Side-chain edits to a minibinder for a two-component response regulator

Target, a response regulator from Enterobacteriaceae, possibly a single domain of it: MKLLIVEDEKKTGEYLTKGLTEAGFVVDLADNGLNGYHLAMTGDYDLIILDIMLPDVNGWDIVRMLRSANKGMPILLLTALGTIEHRVKGLELGGG

Starting design, an 84-residue minibinder: SPEKLTLIVDHDKERHVVRLDKKDPAGALRSAKQLLRYLKNSKSKDKRKLAKILVKVFQVDHRMVNTDKDTIEQFPKALEAVMN

The site is a largely hydrophobic surface formed by target strand residues Leu47, Ile49 and Ile75 to Thr79, helical residues including Tyr15, Leu16, Gly19, Leu20 and Trp60, and the nearby Met1 and Phe25. The binder's first strand pairs with the target's through backbone hydrogen bonds, while its second helix runs from target Met1 toward Tyr15. All structures and binding changes described here are computed by a model, with none measured experimentally. Each candidate is compared with the template, the best design up to that point.

The first candidate is Met64Ala, in the binder's second helix, where methionine rests on target Tyr15 and Leu16. The edit is predicted to be harmless but no improvement, and is not kept. Alanine gives up Leu16, stays against Tyr15 and forms a backbone hydrogen bond to it, so a long side chain appears unnecessary.

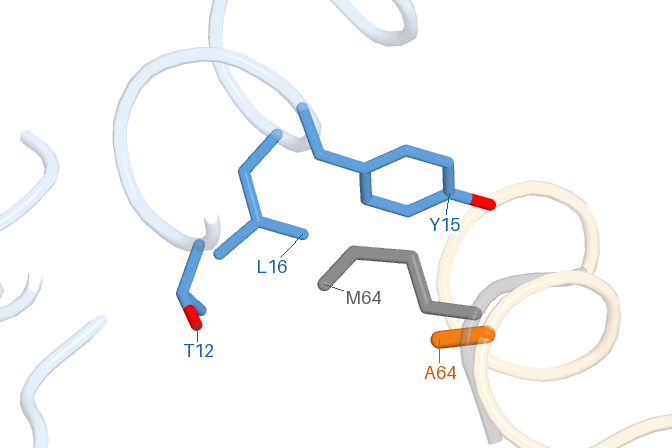
Met64Ala beside target Thr12, Tyr15 and Leu16, with the old side chain gray, the new one orange and target residues blue. Throughout, dashed lines are the polar contacts of just the one model drawn; some don't hold up in repeat predictions, and the text doesn't count them.

Lys56Tyr replaces a lysine on the same helix that lies against target Phe25. This candidate is far less likely to bind, by the model. Tyrosine touches both Phe25 and Ala23, but binder Ile53 loses target Asp46, Val57 loses Leu20 and Leu5 loses Thr79. The rigid ring may unseat the helix where a flexible lysine fits.

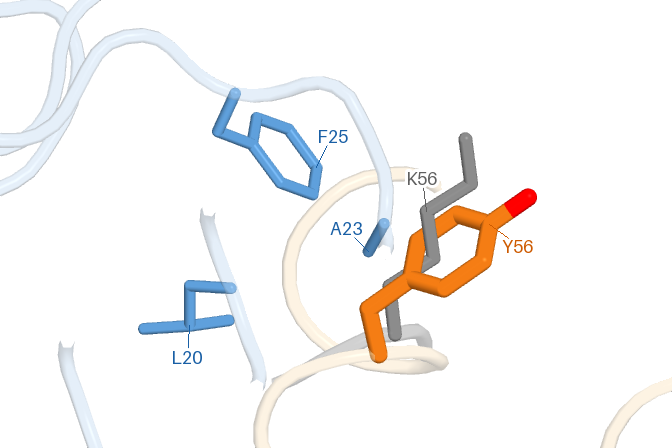
Lys56Tyr with target Leu20, Ala23 and Phe25.

Val9Leu lengthens a first-strand residue that only grazes target Ile75 and Leu76. The result is a predicted gain, and this becomes the template. Leucine packs against Leu76, probably filling hydrophobic space that valine is too short to reach.

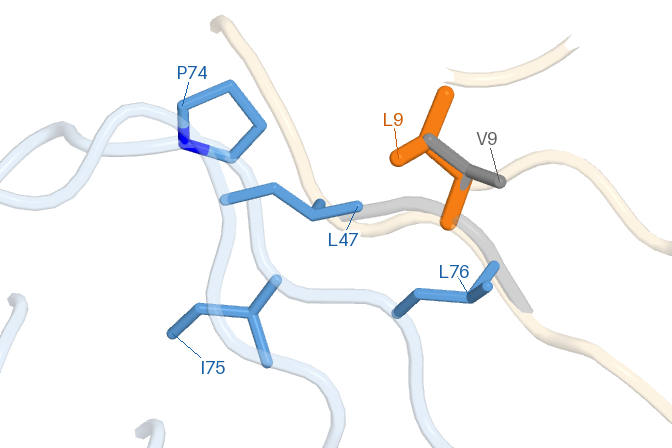
Val9Leu with target Leu47, Pro74, Ile75 and Leu76.

Leu50Phe/Ile53Met/Met64Tyr alters three positions along the second helix. In the template, Leu50 touches target Pro74, Ile53 sits among Met1, Phe25, Asp46 and Leu47, and Met64 meets Tyr15. The combination is a large predicted loss. The binder shifts: Phe50 adds target Met1, Met53 trades Met1 and Asp46 for Leu76, Tyr64 leaves Tyr15, and the unedited Val57 loses Leu20 and Ile49. Added bulk may displace the helix, though no single edit can be blamed.

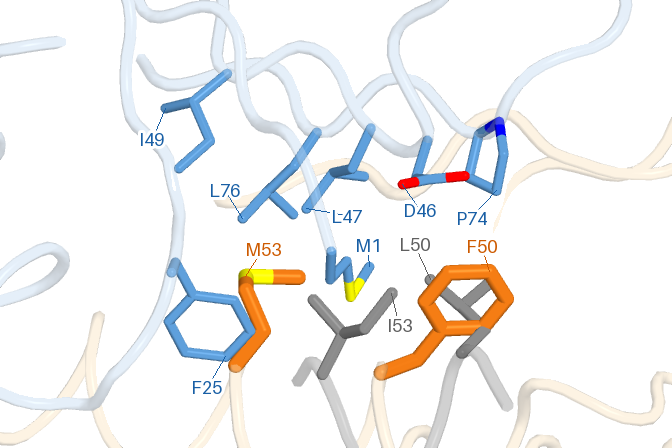
Ile53Met and Leu50Phe with target Met1, Phe25, Asp46, Leu47, Pro74 and Leu76.

Val60Glu puts a charge where the binder's valine contacts target Tyr15, Gly19 and Leu20. It is predicted to bind much worse. Glutamate retains only Gly19, and although new contacts form elsewhere, binder Val57 again loses target Leu20 and Ile49. In this template, a second acid directly beside binder Asp61 may be hard to accommodate against a hydrophobic surface.

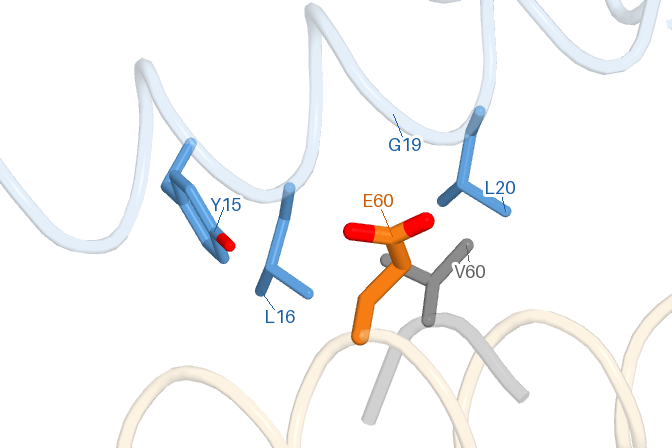
Val60Glu with target Tyr15, Leu16, Gly19 and Leu20.

Lys4Arg/Leu5Phe/Ile8Lys edits the first strand. Lys4 and Leu5 lie loosely near target Thr79 and Ala80, whereas Ile8 packs against target Trp60 and Leu77 and bonds to the Leu77 backbone. Together the edits are predicted to be very harmful. Lys8 keeps the same partners and the other two remain peripheral, while binder Thr6 stops packing on target Thr79 and Val60 on Tyr15. A charge in the hydrophobic position 8 is a plausible cause, but is not tested alone.

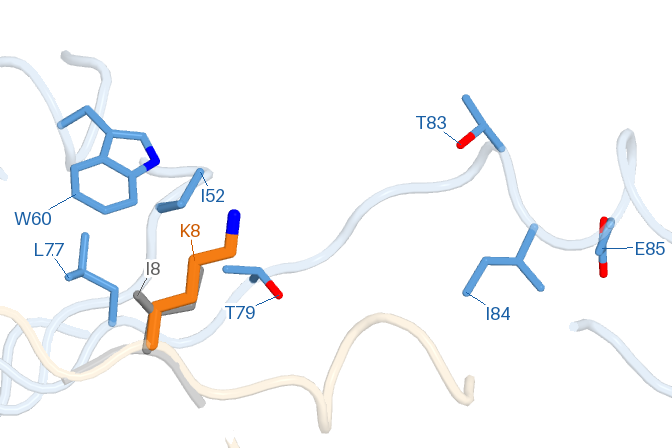
Ile8Lys with target Ile52, Trp60, Leu77, Thr79 and Ile84.

Met64Gly removes the side chain that lies on target Tyr15. The model finds this candidate less likely to bind. Glycine makes no stable contact, and binder Val60 also loses Tyr15, which now meets Asp61. Since alanine was tolerated in the starting design, the position may need only a small side chain that supports the helix, which glycine lacks.

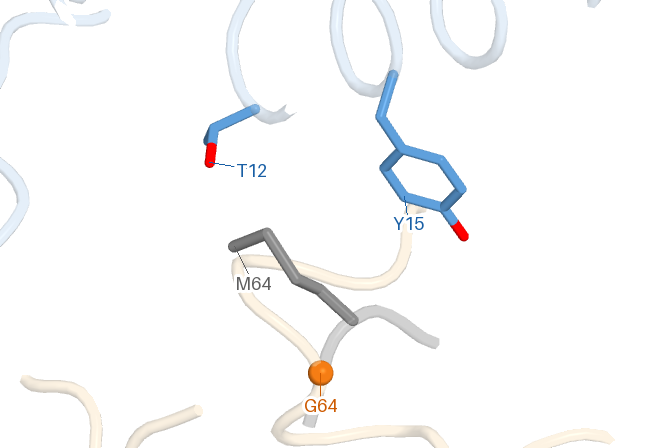
Met64Gly with target Thr12 and Tyr15.

Arg63Asn changes a binder residue that just brushes target Tyr15. Predicted binding is essentially unchanged, and the template stays. Asparagine is equally distant, suggesting that arginine's length and charge contribute little.

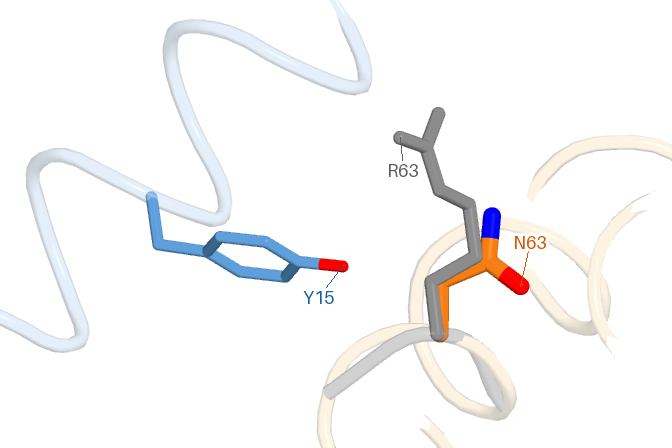
Arg63Asn with target Tyr15.

Ile8Val/Leu9Ser/Ile53Val shortens three hydrophobic binder residues, which contact target Trp60 and Leu77, Leu76, and the patch around Phe25 and Leu47, respectively. The predicted loss is large. The model cannot place this binder with confidence, so no new contacts can be described. Thinning the packing on both strand and helix probably leaves too little to anchor it, although the individual effects are unknown.

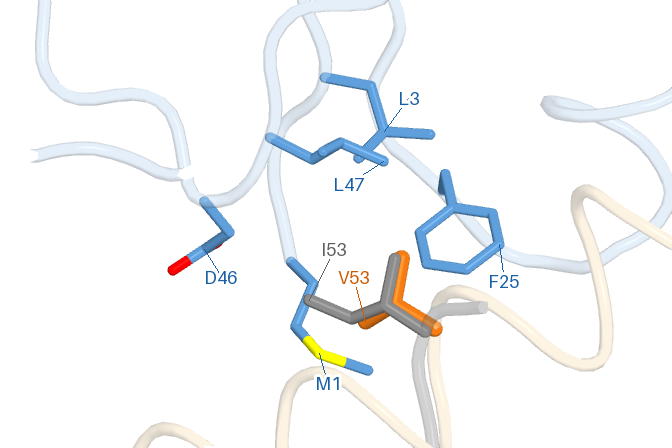
Ile53Val, overlaid on the template's pose, with target Met1, Leu3, Phe25, Asp46 and Leu47.

Val60Glu/Asp61Ile/Asn66Phe edits the end of the second helix and the following loop. Val60 contacts target Tyr15, Gly19 and Leu20, Asp61 lies at the fringe of Leu16, Leu76 and Leu78, and Asn66 has no regular target partner. This candidate is predicted to bind better, and all three edits enter the template. Glu60 now holds Gly19, Leu20 and the backbone hydrogen bond to Tyr15. Ile61 remains only loosely engaged and Phe66 stays off the target, so the contacts do not explain the gain. Removing an acid from beside three target leucines may help, and may also be why Glu60 is now tolerated.

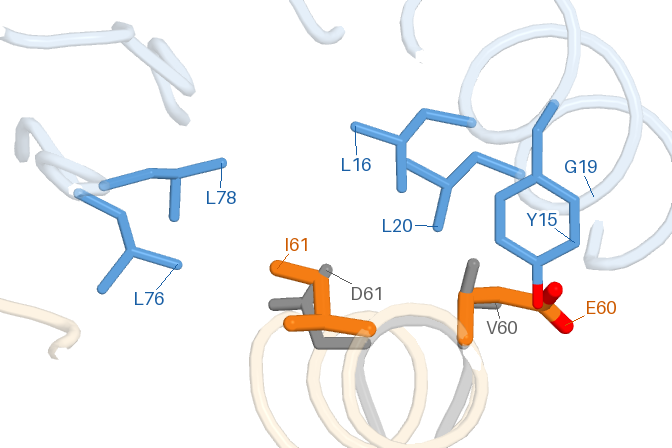
Val60Glu and Asp61Ile with target Tyr15, Leu16, Gly19, Leu20, Leu76 and Leu78.

In Arg15Lys/Arg19Met/Lys49Ala, the second-strand arginines being replaced touch target Trp60 and Ile84, respectively, and the helical lysine touches Met1 and forms a salt bridge with Asp46. The set is predicted to be neutral and is not adopted. Lys15 still lies on Trp60, while Met19 and Ala49 lose contact with the target. The salt bridge seems dispensable, perhaps because it sits at the rim, where water competes for the charges.

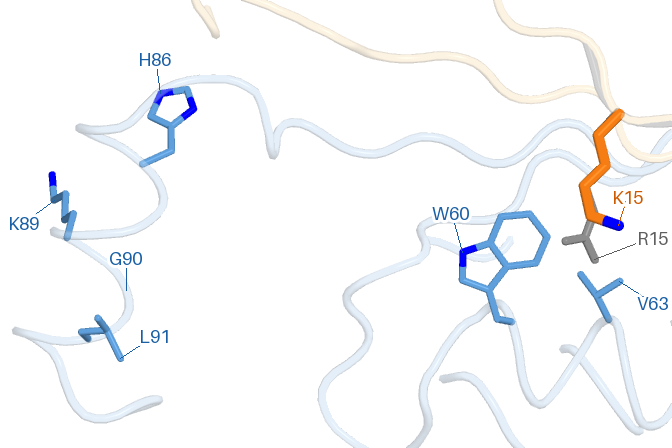
Arg15Lys with target Trp60, Val63, His86 and Leu91.

Glu60Val restores the original binder residue where glutamate meets target Tyr15, Gly19 and Leu20. The candidate is about as likely to bind, by the model, and Glu60 stays. Valine keeps these contacts and adds packing on Tyr15. This suggests that the earlier gain comes from Asp61Ile, Asn66Phe or both, and that the cost of glutamate depends on its neighbors.

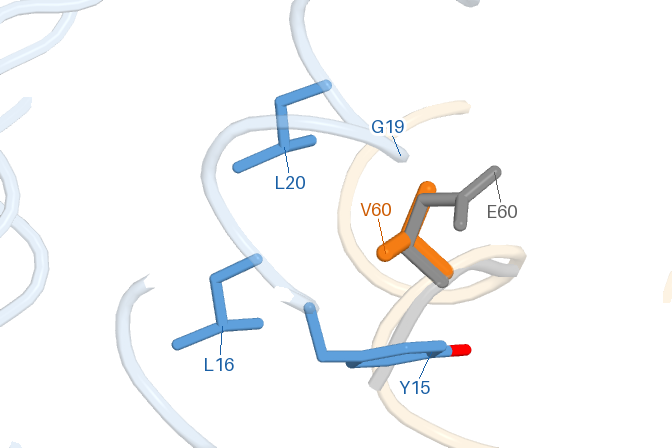
Glu60Val with target Tyr15, Leu16, Gly19 and Leu20.

Arg63Met substitutes a hydrophobic chain for the arginine at the edge of target Tyr15. There is no clear predicted gain or loss, and the edit is left out. Methionine, like asparagine, hardly reaches the ring, consistent with a position mostly outside the interface.

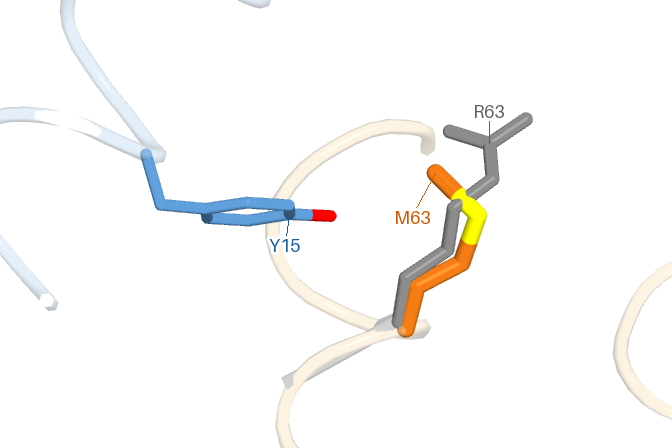
Arg63Met with target Tyr15.

Leu5Pro/Val57Gly/Arg63Phe replaces the leucine on target Thr79, the valine on target Leu20 and Ile49, and the same peripheral arginine. The combination is predicted to be harmful. The binder moves, Pro5 and Gly57 make only glancing contacts, and Phe63 remains marginal. Proline suits a paired strand poorly, and glycine both removes packing and weakens a helix, so either could be responsible.

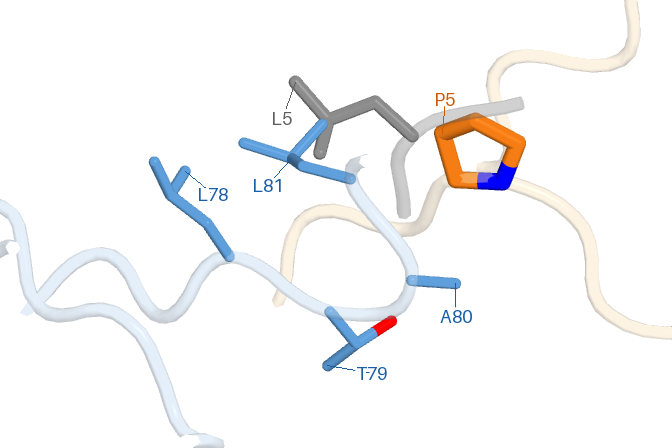
Leu5Pro with target Leu78, Thr79, Ala80 and Leu81.

Arg19Ala truncates the binder arginine that rests on target Ile84. It is predicted to be harmless, without displacing the template. Alanine loses the contact, and binder Leu7 packs on target Leu78. Together with the methionine variant, this suggests that position 19 carries little of the interface.

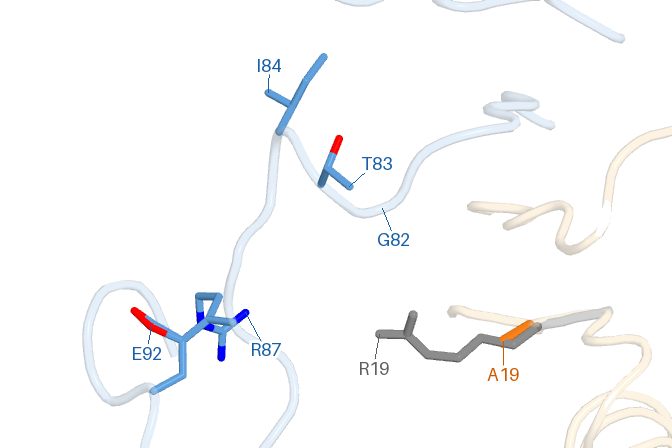
Arg19Ala with target Thr83, Ile84, Arg87 and Glu92.

Gln34Ile lies in the binder's first helix, where glutamine has no lasting contact with the target. The model predicts no real change in binding, and glutamine is retained. Isoleucine finds no partner either, so its hydrophobic surface presumably goes unused by the target.

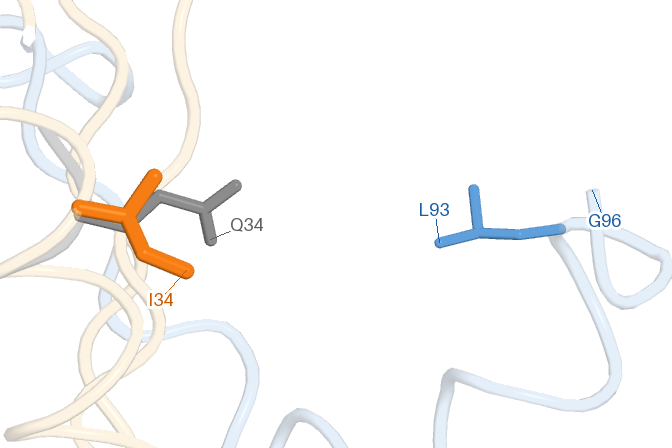
Gln34Ile with target Leu93 and Gly96.

Leu5Phe/Val17Ala/Ile61Lys changes binder residues that touch target Thr79, touch Ile84, and border Leu16, Leu76 and Leu78, respectively. This candidate is predicted to bind worse and is not kept. Phe5 moves to target Ala80, Ala17 to Lys89, Lys61 skims only Leu78, and binder Glu60 loses its hydrogen bond to Tyr15. Returning a charge to position 61 may be unfavorable beside the leucines, but the other edits could equally contribute.

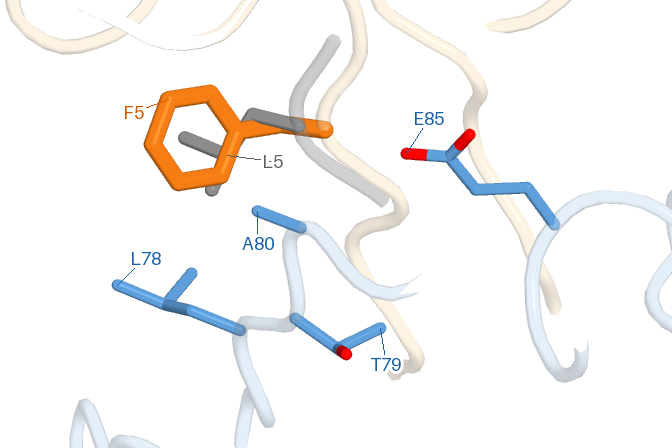
Leu5Phe with target Leu78, Thr79, Ala80 and Glu85.

The best design overall carries Val9Leu/Val60Glu/Asp61Ile/Asn66Phe. It has a confidently modelled interface and is predicted to bind far better than the starting design.

Final sequence: SPEKLTLILDHDKERHVVRLDKKDPAGALRSAKQLLRYLKNSKSKDKRKLAKILVKVFQEIHRMVFTDKDTIEQFPKALEAVMN

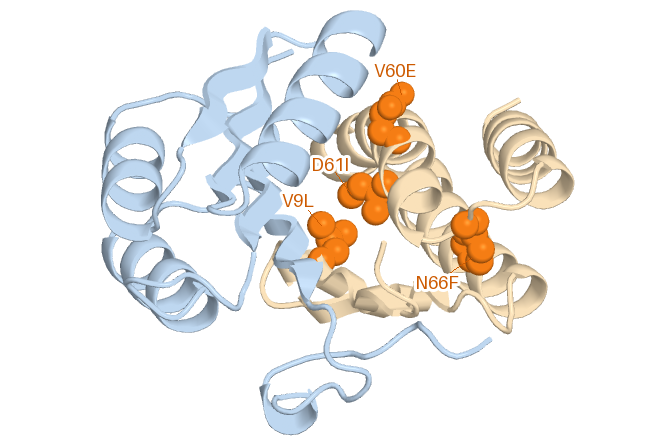
The final complex, with the target pale blue, the binder pale orange and side chains that differ from the start as orange spheres.

Against this target, the predictions favor a paired strand supported by a closely fitted hydrophobic helix. On the binder's strand, Thr6, Ile8 and Asp10 bond to the backbone of target Thr79, Leu77 and Ile75, and Asp10 forms a salt bridge with Arg67, although Thr6 and Asp10 are never varied. Position 8 appears to suit a hydrophobic side chain against target Trp60 and Leu77. Leucine in place of valine at position 9, near target Leu76, is the only gain traced to a single edit.

On the helix, the predictions favor keeping the aliphatic Leu50, Ile53 and Val57 against target Pro74, Phe25, Leu47, Leu20 and Ile49, with flexible lysine at 56 and methionine or alanine at 64. Isoleucine at 61 and phenylalanine at 66 are favored as a pair, and with them position 60 accepts valine or glutamate. Binder positions 19, 34, 49 and 63 seem permissive. The changes to avoid, by the model, are tyrosine at 56, glycine at 64 and glutamate at 60 alongside Asp61 and Asn66. Combined edits also argue, less conclusively, against enlarging or shrinking the central hydrophobic residues together, lysine at 8 or 61, proline or phenylalanine at 5, and glycine at 57.